Researcher: The target is a Marinobacter protein with an antitoxin Xre/MbcA/ParS-like toxin-binding domain, and the binder is an antibody Fv.

Target sequence: MSGQTRSLEEEQAAARKAVIEAFDGDAELAESWLNQPIKAIGNEKPIDLMNSLERIRILRGLIKKLEQRL

Starting antibody: VH: QVQLVQSGGEVKKPGASVKVSCKASGYRATIVVISWVRQAPGQGLEWMGWIDSDDGETNYEQKFQGRVTMTTDTSTGTAYMELRSLTSDDTAVYYCARLHDKEWFPPAFYLKNVWGQGTTVTVSS VL: DIQLTQSPDSLAVSLGERATINCKSSQSLLDSDTKYNLLAWYQQKPGQPPKLLIYWANKLRSGVPDRFSGSGSGTDFTLTISSLQAEDVAVYYCQQLLVEPTTFGGGTKVDIK

A model of the two together, with the target as the first chain:
């Protein structure tokens, strides 16, 4: 795999870890949030933001807002 | 780590208004969506509504429409619930709580689920 | 509006015995999108606010003892305390969060026999 592919996978893993940490280590709740349409982001699923580095940056910003609302 | 601290109990006469405060404190303390729930003596829990501090959006239970106003002061991290035209039927303990946030949590539960200690409002002539 | 009916109104159980509390909803609480049943269980002790025990009908909240469990789906739900402890003396409420207003059951008082 090229460095670009590994970098995307690394960013995806980091984003998942950040969501899990926002839910106090509860991976099941984190996966539930990632896979549900969220009104705050136009009924898009957060996991669908993991398809590019550009969109993961948007997701990382949303995770910061999620922490504020938790 | 987040705590919700409510204002002290109040005694009111029929026809008066009451305004209960609810302040978020502690690590990462914010008021984002605050729900209000009351409990009359010896009775169950009754949902009154919520306010979203980000945009001021409110949703009041129909029973309280026209009598209740919920507001926030984000600079102090404080939510308020004002109930007007009190009757003896409004005697209850009033709770603020972080219960759910439809904008961010489609399963409809705010998973940290934090309640204030309650504020007793007694309405007597 | 969705009505929740709890039974029994009160319950006396010997220490270490099983306590069973039922909640019946006037409509299914199954969320078609998530497939979760949007029902929560709370414990309330005198002079204290309610404490969340169970959400999504059967998921135990972090930090809640595993003697508490939830079951059921659709319209019929159960809270079980497998071995009642003295600290479990309280009133228990179910709550639906499928639609607003988010209604509560009438409560079940649990005492030691």
């Amino acid at each position: 795999m090229s460095g670009q592919t590994r970098s995307l996978e690394e960013e995806q893993a980091a984003a998942r870890k950040a969501v899990i940490e926002a839910f106090d280590g509860d991976a099941e709740l984190a996966e539930s949030w990632l896979n549900q349409p969220i009104k705050a982001i136009g009924n898009e699923k957060p996991i669908d933001l993991m398809n590019s580095l550009e969109r993961i940056r948007i997701l990382r910003g949303l995770i910061k807002k999620l922490e504020q609302r938790l | 780590q987040v705590q919700l601290v409510q204002s002290g109990g109040e005694v009111k006469k029929p026809g008066a208004s009451v305004k209960v405060s609810c302040k978020a404190s502690g690590y990462r303390a914010t008021i984002v969506v605050i729900s209000w729930v009351r409990q009359a003596p010896g009775q169950g829990l009754e949902w009154m509504g919520w306010i979203d501090s980000d945009d001021g959006e409110t949703n009041y239970e129909q029973k309280f429409q026209g009598r209740v106003t919920m507001t926030t002061d984000t600079s102090t991290g404080t939510a308020y619930m004002e109930l007007r035209s009190l009757t003896s039927d409004d005697t209850a303990v009033y709770y603020c709580a972080r219960l759910h946030d439809k904008e961010w949590f489609p399963p409809a539960f705010y998973l940290k689920n934090v309640w204030g200690q309650g504020t007793t409002v007694t309405v007597s002539s | 509006d969705i009505q929740l009916t709890q039974s029994p109104d009160s319950l006396a159980v010997s220490l270490g015995e099983r306590a069973t509390i039922n909640c019946k909803s006037s409509q299914s609480l199954l969320d078609s999108d998530t497939k979760y049943n949007l029902l929560a269980w709370y414990q309330q002790k005198p002079g204290q606010p309610p404490k969340l025990l169970i959400y999504w009908a059967n998921k135990l909240r972090s930090g809640v003892p595993d003697r508490f469990s939830g079951s059921g789906s659709g319209t019929d739900f159960t809270l079980t305390i497998s071995s009642l402890q003295a600290e479990d003396v309280a009133v228990y409420y179910c709550q639906q969060l499928l639609v607003e207003p988010t209604t509560f059951g009438g409560g079940t008082k649990v005492d030691i026999k």

Where is the site?

Modeller: It spans helices and loops, mixing hydrophobic target residues such as F23, L29, W33 and L70 with charged ones such as E28 and R69. Numbering is sequential along each chain, with no antibody scheme. All structures and outcomes here are computed, not measured.

Researcher: The starting design is our reference, the best so far. With heavy K112->M/light Y55->D, is the binder predicted to become less sticky?

Modeller: Yes, less sticky. In the reference, heavy K112 in CDR-H3 forms a salt bridge with target D24 and rests on L70, while framework residue light Y55 lies against target L29. The variant has no reliable pose. Losing the positive charge or putting a carboxylate beside leucine could each hurt.

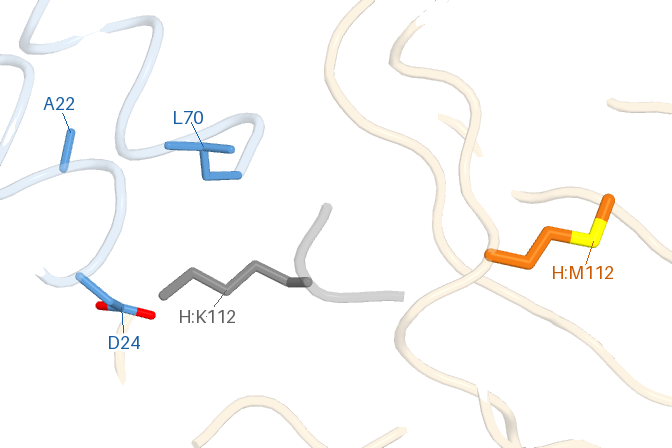
Heavy K112->M, overlaid on the earlier pose near target A22, D24 and L70, with the old side chain gray, the new one orange and target residues blue. Only one of the repeated predictions is pictured each time, with dashes for its possible hydrogen bonds; some don't hold up in repeat predictions, and the text doesn't count them.

Researcher: Does heavy A29->S/light T34->S sacrifice predicted binding strength?

Modeller: No, predicted strength improves, and this becomes the reference. Heavy position 29 in CDR-H1 has no stable contact either way. In CDR-L1, light T34 packs against target Q36, whereas serine only grazes it. The contacts don't explain the gain.

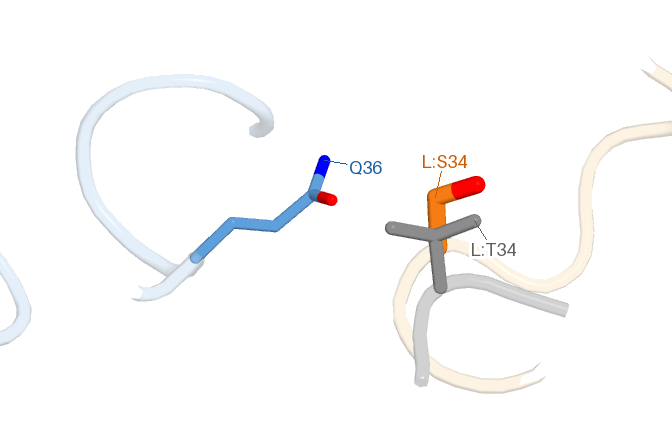
Light T34->S beside target Q36.

Researcher: Does heavy F109->Y weaken the modelled interaction?

Modeller: Yes, it weakens in the model, so the reference stays. Heavy F109 in CDR-H3 nestles against target L29, S32 and W33. Tyrosine meets L70 instead, and heavy E103 stops packing against target K39. The added hydroxyl may be awkward in that largely hydrophobic patch.

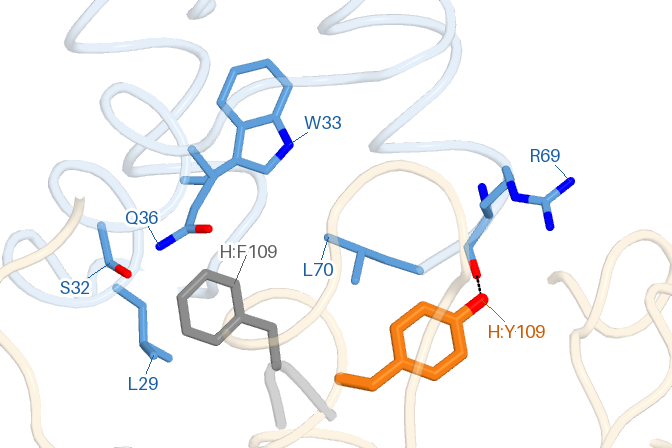
Heavy F109->Y with target L29, S32, W33, Q36, R69 and L70.

Researcher: With heavy D54->S/P106->F, should we expect a less sticky binder?

Modeller: Yes, it is predicted to be much less sticky, and we keep the reference. Heavy D54 in CDR-H2 pairs with target R69, and heavy P106 in CDR-H3 sits against target Q36. No dependable pose emerges. Serine removes a charge, while phenylalanine adds bulk and removes proline's backbone constraint; either could be responsible.

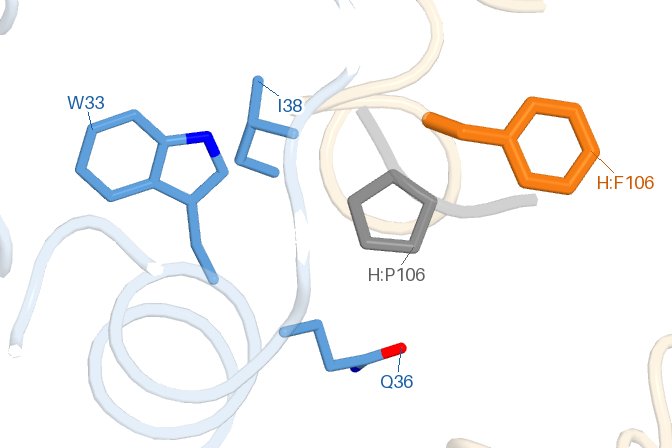
Heavy P106->F, overlaid on the earlier pose near target W33, Q36 and I38.

Researcher: Does heavy D101->Y/light Y55->H cost predicted strength?

Modeller: Yes, predicted strength falls, and both mutations are dropped. Heavy D101 in CDR-H3 packs and forms a salt bridge with target R69. Light Y55 hydrogen-bonds to target D26 and covers L29. Tyrosine cannot replace the charge, and histidine has a shorter reach, but the variant's pose is too uncertain to show what matters.

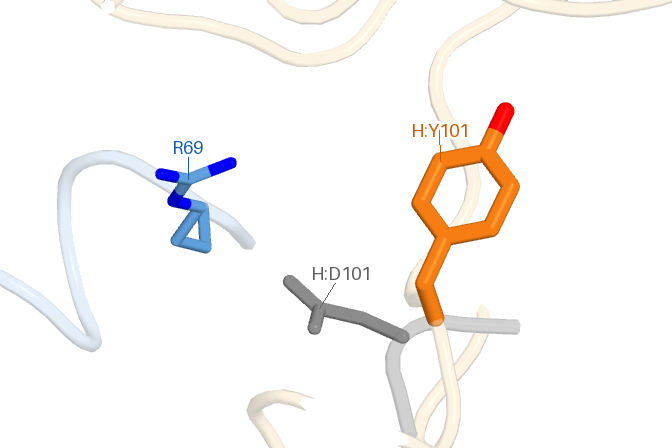
Heavy D101->Y near target R69.

Researcher: Does heavy K102->P weaken the predicted interaction?

Modeller: No, it tightens in the prediction, giving a new reference. Both residues only brush target K39, so contacts don't account for it. Proline may steady CDR-H3, or removing a positive charge near that lysine may help.

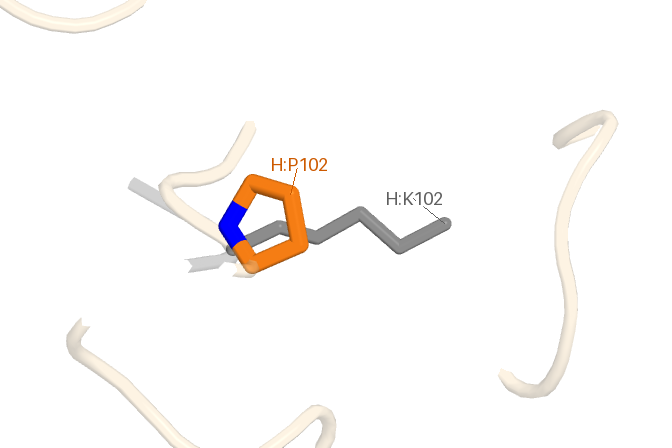
Heavy K102->P, with no target residue close enough to draw.

Researcher: Does heavy D52->Y/F109->Y make the modelled binder less sticky?

Modeller: Yes, far less sticky in the model, so the reference holds. Heavy D52 in CDR-H2 has a salt bridge to target R69, while its replacement finds no stable partner. Heavy D54 also loses its bridge to target K65. This time heavy Y109 retains phenylalanine's contacts with target F23 and L29 and adds a hydrogen bond to the L29 backbone. The lost ion pairs may contribute, but heavy Y109 is also unfavorable alone.

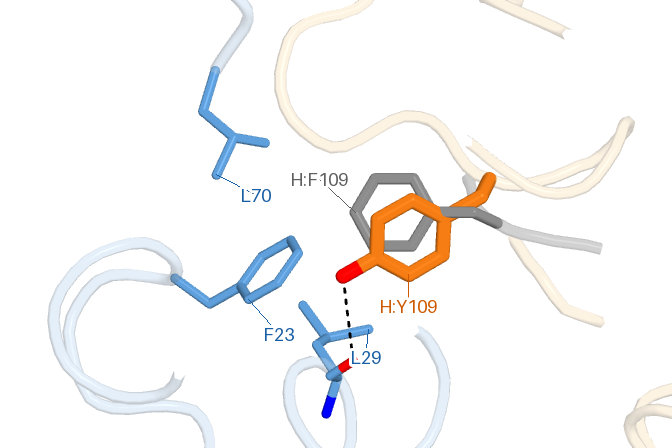
Heavy F109->Y with target F23, L29 and L70.

Researcher: In the next trial, does heavy H100->L/Y110->Q sacrifice predicted strength?

Modeller: No, predicted strength improves greatly, and both mutations enter the reference. Neither original CDR-H3 residue holds a lasting contact, nor does heavy Q110. Heavy L100, however, packs against target L70, a natural hydrophobic match, and light D33 gains target P37. The leucine is a plausible cause, though it isn't tested alone. Heavy D52 and D54 lose their salt bridges to target R69, and heavy D54 its bridge to K65, so those appear dispensable here.

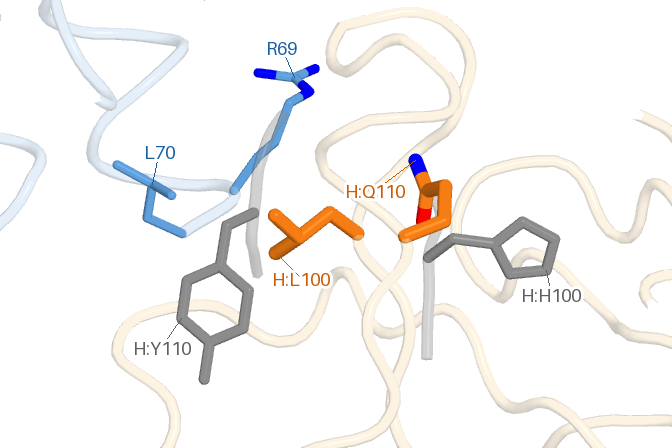
Heavy H100->L/Y110->Q near target R69 and L70, with the old binder overlaid on the new pose.

Researcher: Does heavy R28->Y/light S34->T weaken the computed interaction?

Modeller: Yes, the computed interaction weakens, and the reference is unchanged. Heavy R28 in CDR-H1 skims target E67, whereas tyrosine has no consistent contact. Light position 34 packs against target Q36 either way. Light D33 loses target P37, light W56 trades target E28 for S32, and heavy K112 gains a bridge to target D24. Removing a positive charge near E67 may hurt, but the mutations aren't separated.

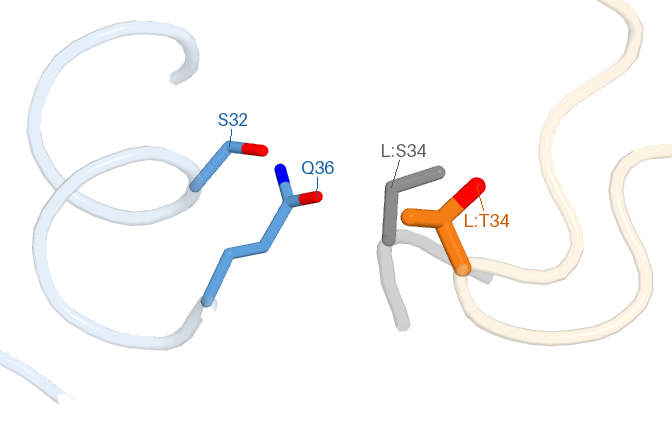
Light S34->T with target S32 and Q36.

Researcher: With heavy P106->S/light S34->Y, does predicted stickiness drop?

Modeller: Yes, it drops sharply in the prediction, so neither is kept. Heavy P106 touches target Q36 and I38; serine hydrogen-bonds to Q36 but gives up I38. Light Y34 loses serine's contact with target Q36. Heavy L100 leaves target L70, and heavy F105 leaves target R69. New polar contacts, including restored CDR-H2 salt bridges, apparently don't make up for the lost packing.

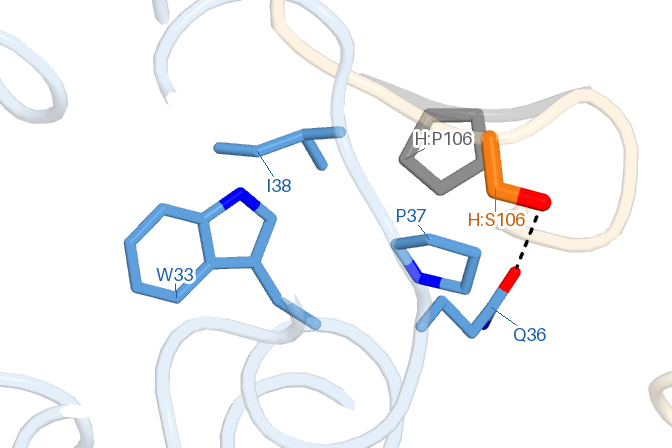
Heavy P106->S with target W33, Q36, P37 and I38.

Researcher: Does heavy I31->W/L100->Y sacrifice modelled strength?

Modeller: Yes, modelled strength declines, and the reference remains. Heavy I31 in CDR-H1 just reaches target R69, and heavy L100 rests on target L70. Neither aromatic replacement keeps a stable contact, although heavy V32 gains target R69 and CDR-H2 salt bridges return. Losing the leucine pairing is a plausible explanation.

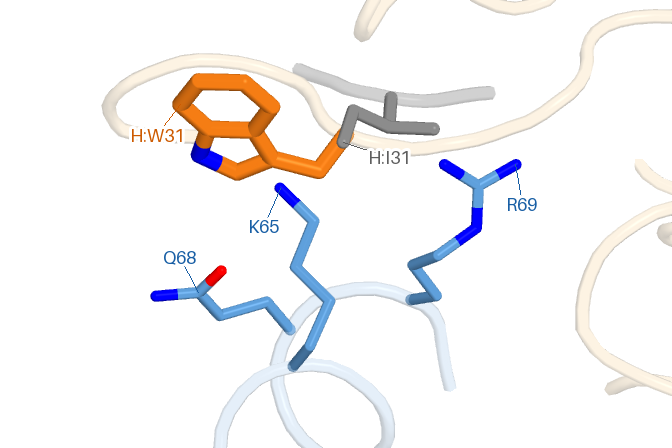
Heavy I31->W near target K65, Q68 and R69.

Researcher: Does heavy P102->Q/E103->D weaken the predicted interaction?

Modeller: Yes, it is predicted to weaken greatly, and both are discarded. Heavy position 102 still only brushes target K39. Next along CDR-H3, heavy D103 preserves glutamate's backbone hydrogen bonds with target K39 and A40 but loses its packing against K39. Heavy L100 loses target L70 as CDR-H2 bridges to R69 return. Without proline, the loop may hold its shape less well.

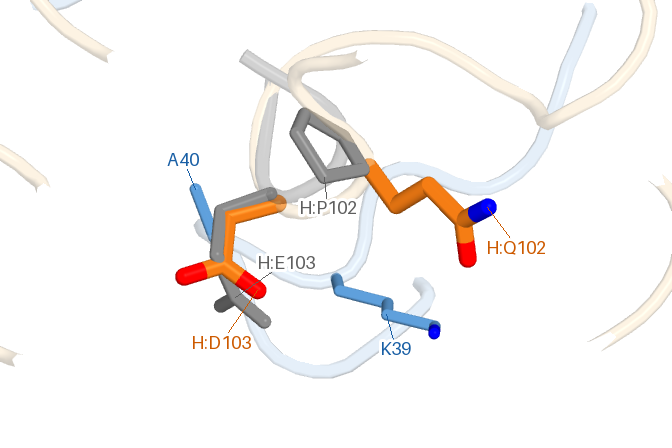
Heavy P102->Q/E103->D beside target K39 and A40.

Researcher: Is heavy F105->N/F109->Y expected to be less sticky?

Modeller: Yes, far less sticky by prediction, so the reference stands. Heavy F105 in CDR-H3 fits among target F23, W33, L66, R69 and L70; small, polar asparagine only skims W33 and Q36. Heavy position 109 shifts from target F23, L29, S32 and W33 to L70, while heavy L100 and P106 lose target L70 and Q36 respectively. Both mutations add polarity where the surface seems to favor hydrophobic rings.

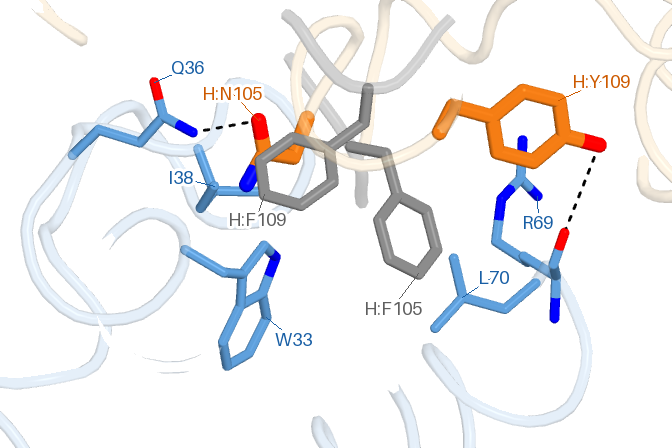
Heavy F105->N/F109->Y near target W33, Q36, I38, R69 and L70, with the old binder overlaid on the new pose.

Researcher: Does heavy E103->D/light Y36->K sacrifice predicted strength?

Modeller: No, predicted strength rises, making this the reference. Heavy D103 again keeps the backbone bonds while giving up packing against target K39. In CDR-L1, light Y36 hydrogen-bonds to target E28, and lysine turns that into a salt bridge. Light Y55 gains target L29, light W56 gains target S32, and light K59 pairs with target D26. Positive charge seems well suited to this acidic patch.

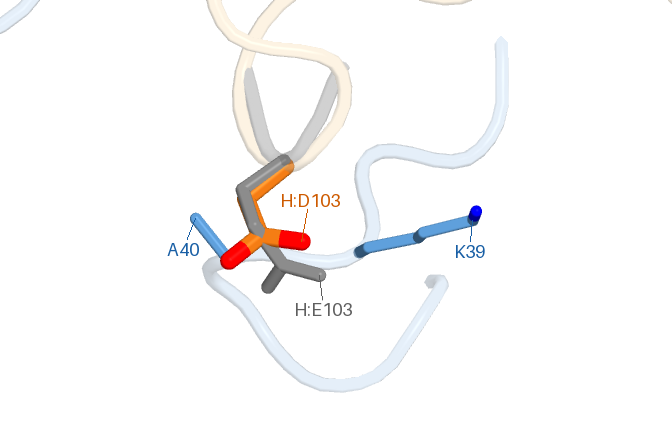
Heavy E103->D beside target K39 and A40.

Researcher: Does the reversal heavy D103->E weaken the modelled interaction?

Modeller: No, it is essentially unaffected in the model, and heavy D103 stays. Both acids make the same backbone bonds with target K39 and A40, though light K59 loses contact with target L29. This points to light K36 as the source of the previous gain, and suggests heavy P102->Q drove the earlier loss.

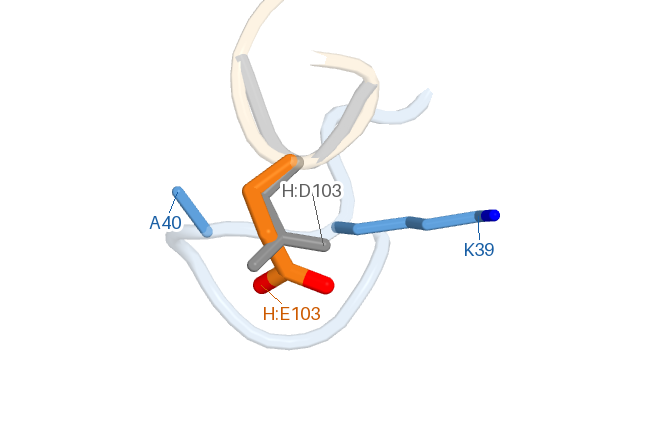
Heavy D103->E beside target K39 and A40.

Researcher: With heavy F105->Y, is the binder predicted to become less sticky?

Modeller: Yes, much less sticky in the prediction, and the reference is retained. Phenylalanine contacts target F23, L66, R69 and L70, while tyrosine keeps only L70. Heavy L100 loses target L70, and heavy D103 its backbone bond to target K39, despite new contacts from heavy D52, L111 and K112. The pocket probably accommodates a hydroxyl poorly.

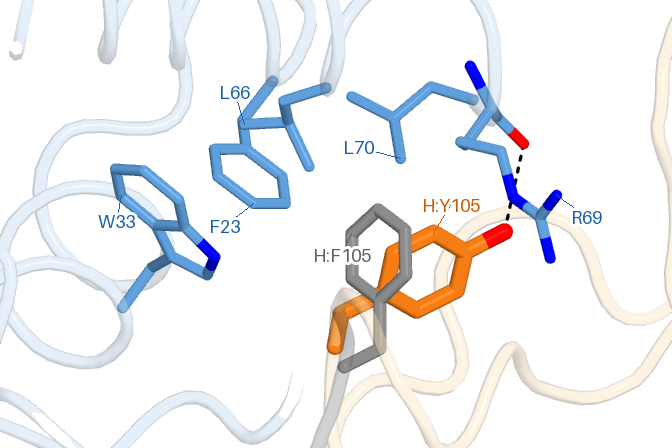
Heavy F105->Y with target F23, W33, L66, R69 and L70.

Researcher: Which design is best overall?

Modeller: The one carrying heavy A29->S/H100->L/K102->P/E103->D/Y110->Q and light T34->S/Y36->K. It is predicted to bind far better than the start, with a confidently modelled interface.

Final antibody: VH: QVQLVQSGGEVKKPGASVKVSCKASGYRSTIVVISWVRQAPGQGLEWMGWIDSDDGETNYEQKFQGRVTMTTDTSTGTAYMELRSLTSDDTAVYYCARLLDPDWFPPAFQLKNVWGQGTTVTVSS VL: DIQLTQSPDSLAVSLGERATINCKSSQSLLDSDSKKNLLAWYQQKPGQPPKLLIYWANKLRSGVPDRFSGSGSGTDFTLTISSLQAEDVAVYYCQQLLVEPTTFGGGTKVDIK

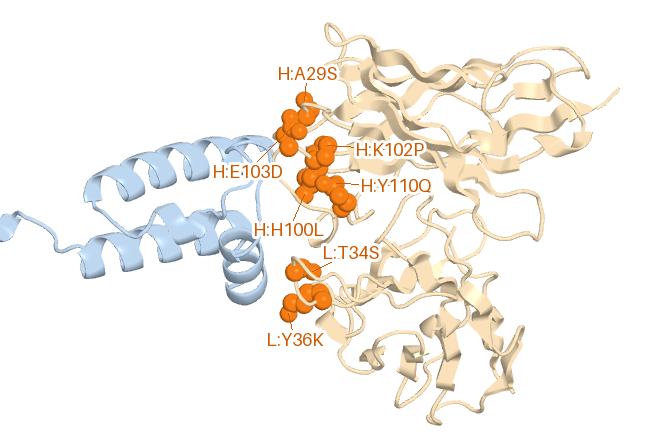
The final complex, with the target pale blue, the binder pale orange and side chains that differ from the start as orange spheres.

Researcher: What does this target want from a binder?

Modeller: The predictions favor a hydrophobic CDR-H3: heavy F105 against target F23, L66 and L70, heavy F109 against target L29 and W33, and heavy L100 against target L70. Heavy W104, never varied, packs against target A40, L62, K65, L66 and R69. Proline is favored at heavy 102 and probably 106, while either acid serves at heavy 103.

Around that core, they favor complementary charges: heavy D101 at target R69, light K36 at target E28, and light K59 at target D26 and E28. Light Y55 and W56 cover target L29.

They argue against tyrosine at heavy 105 or 109, replacing those prolines, and trading hydrophobic packing for CDR-H2 salt bridges, which repeatedly return in designs predicted to bind more weakly.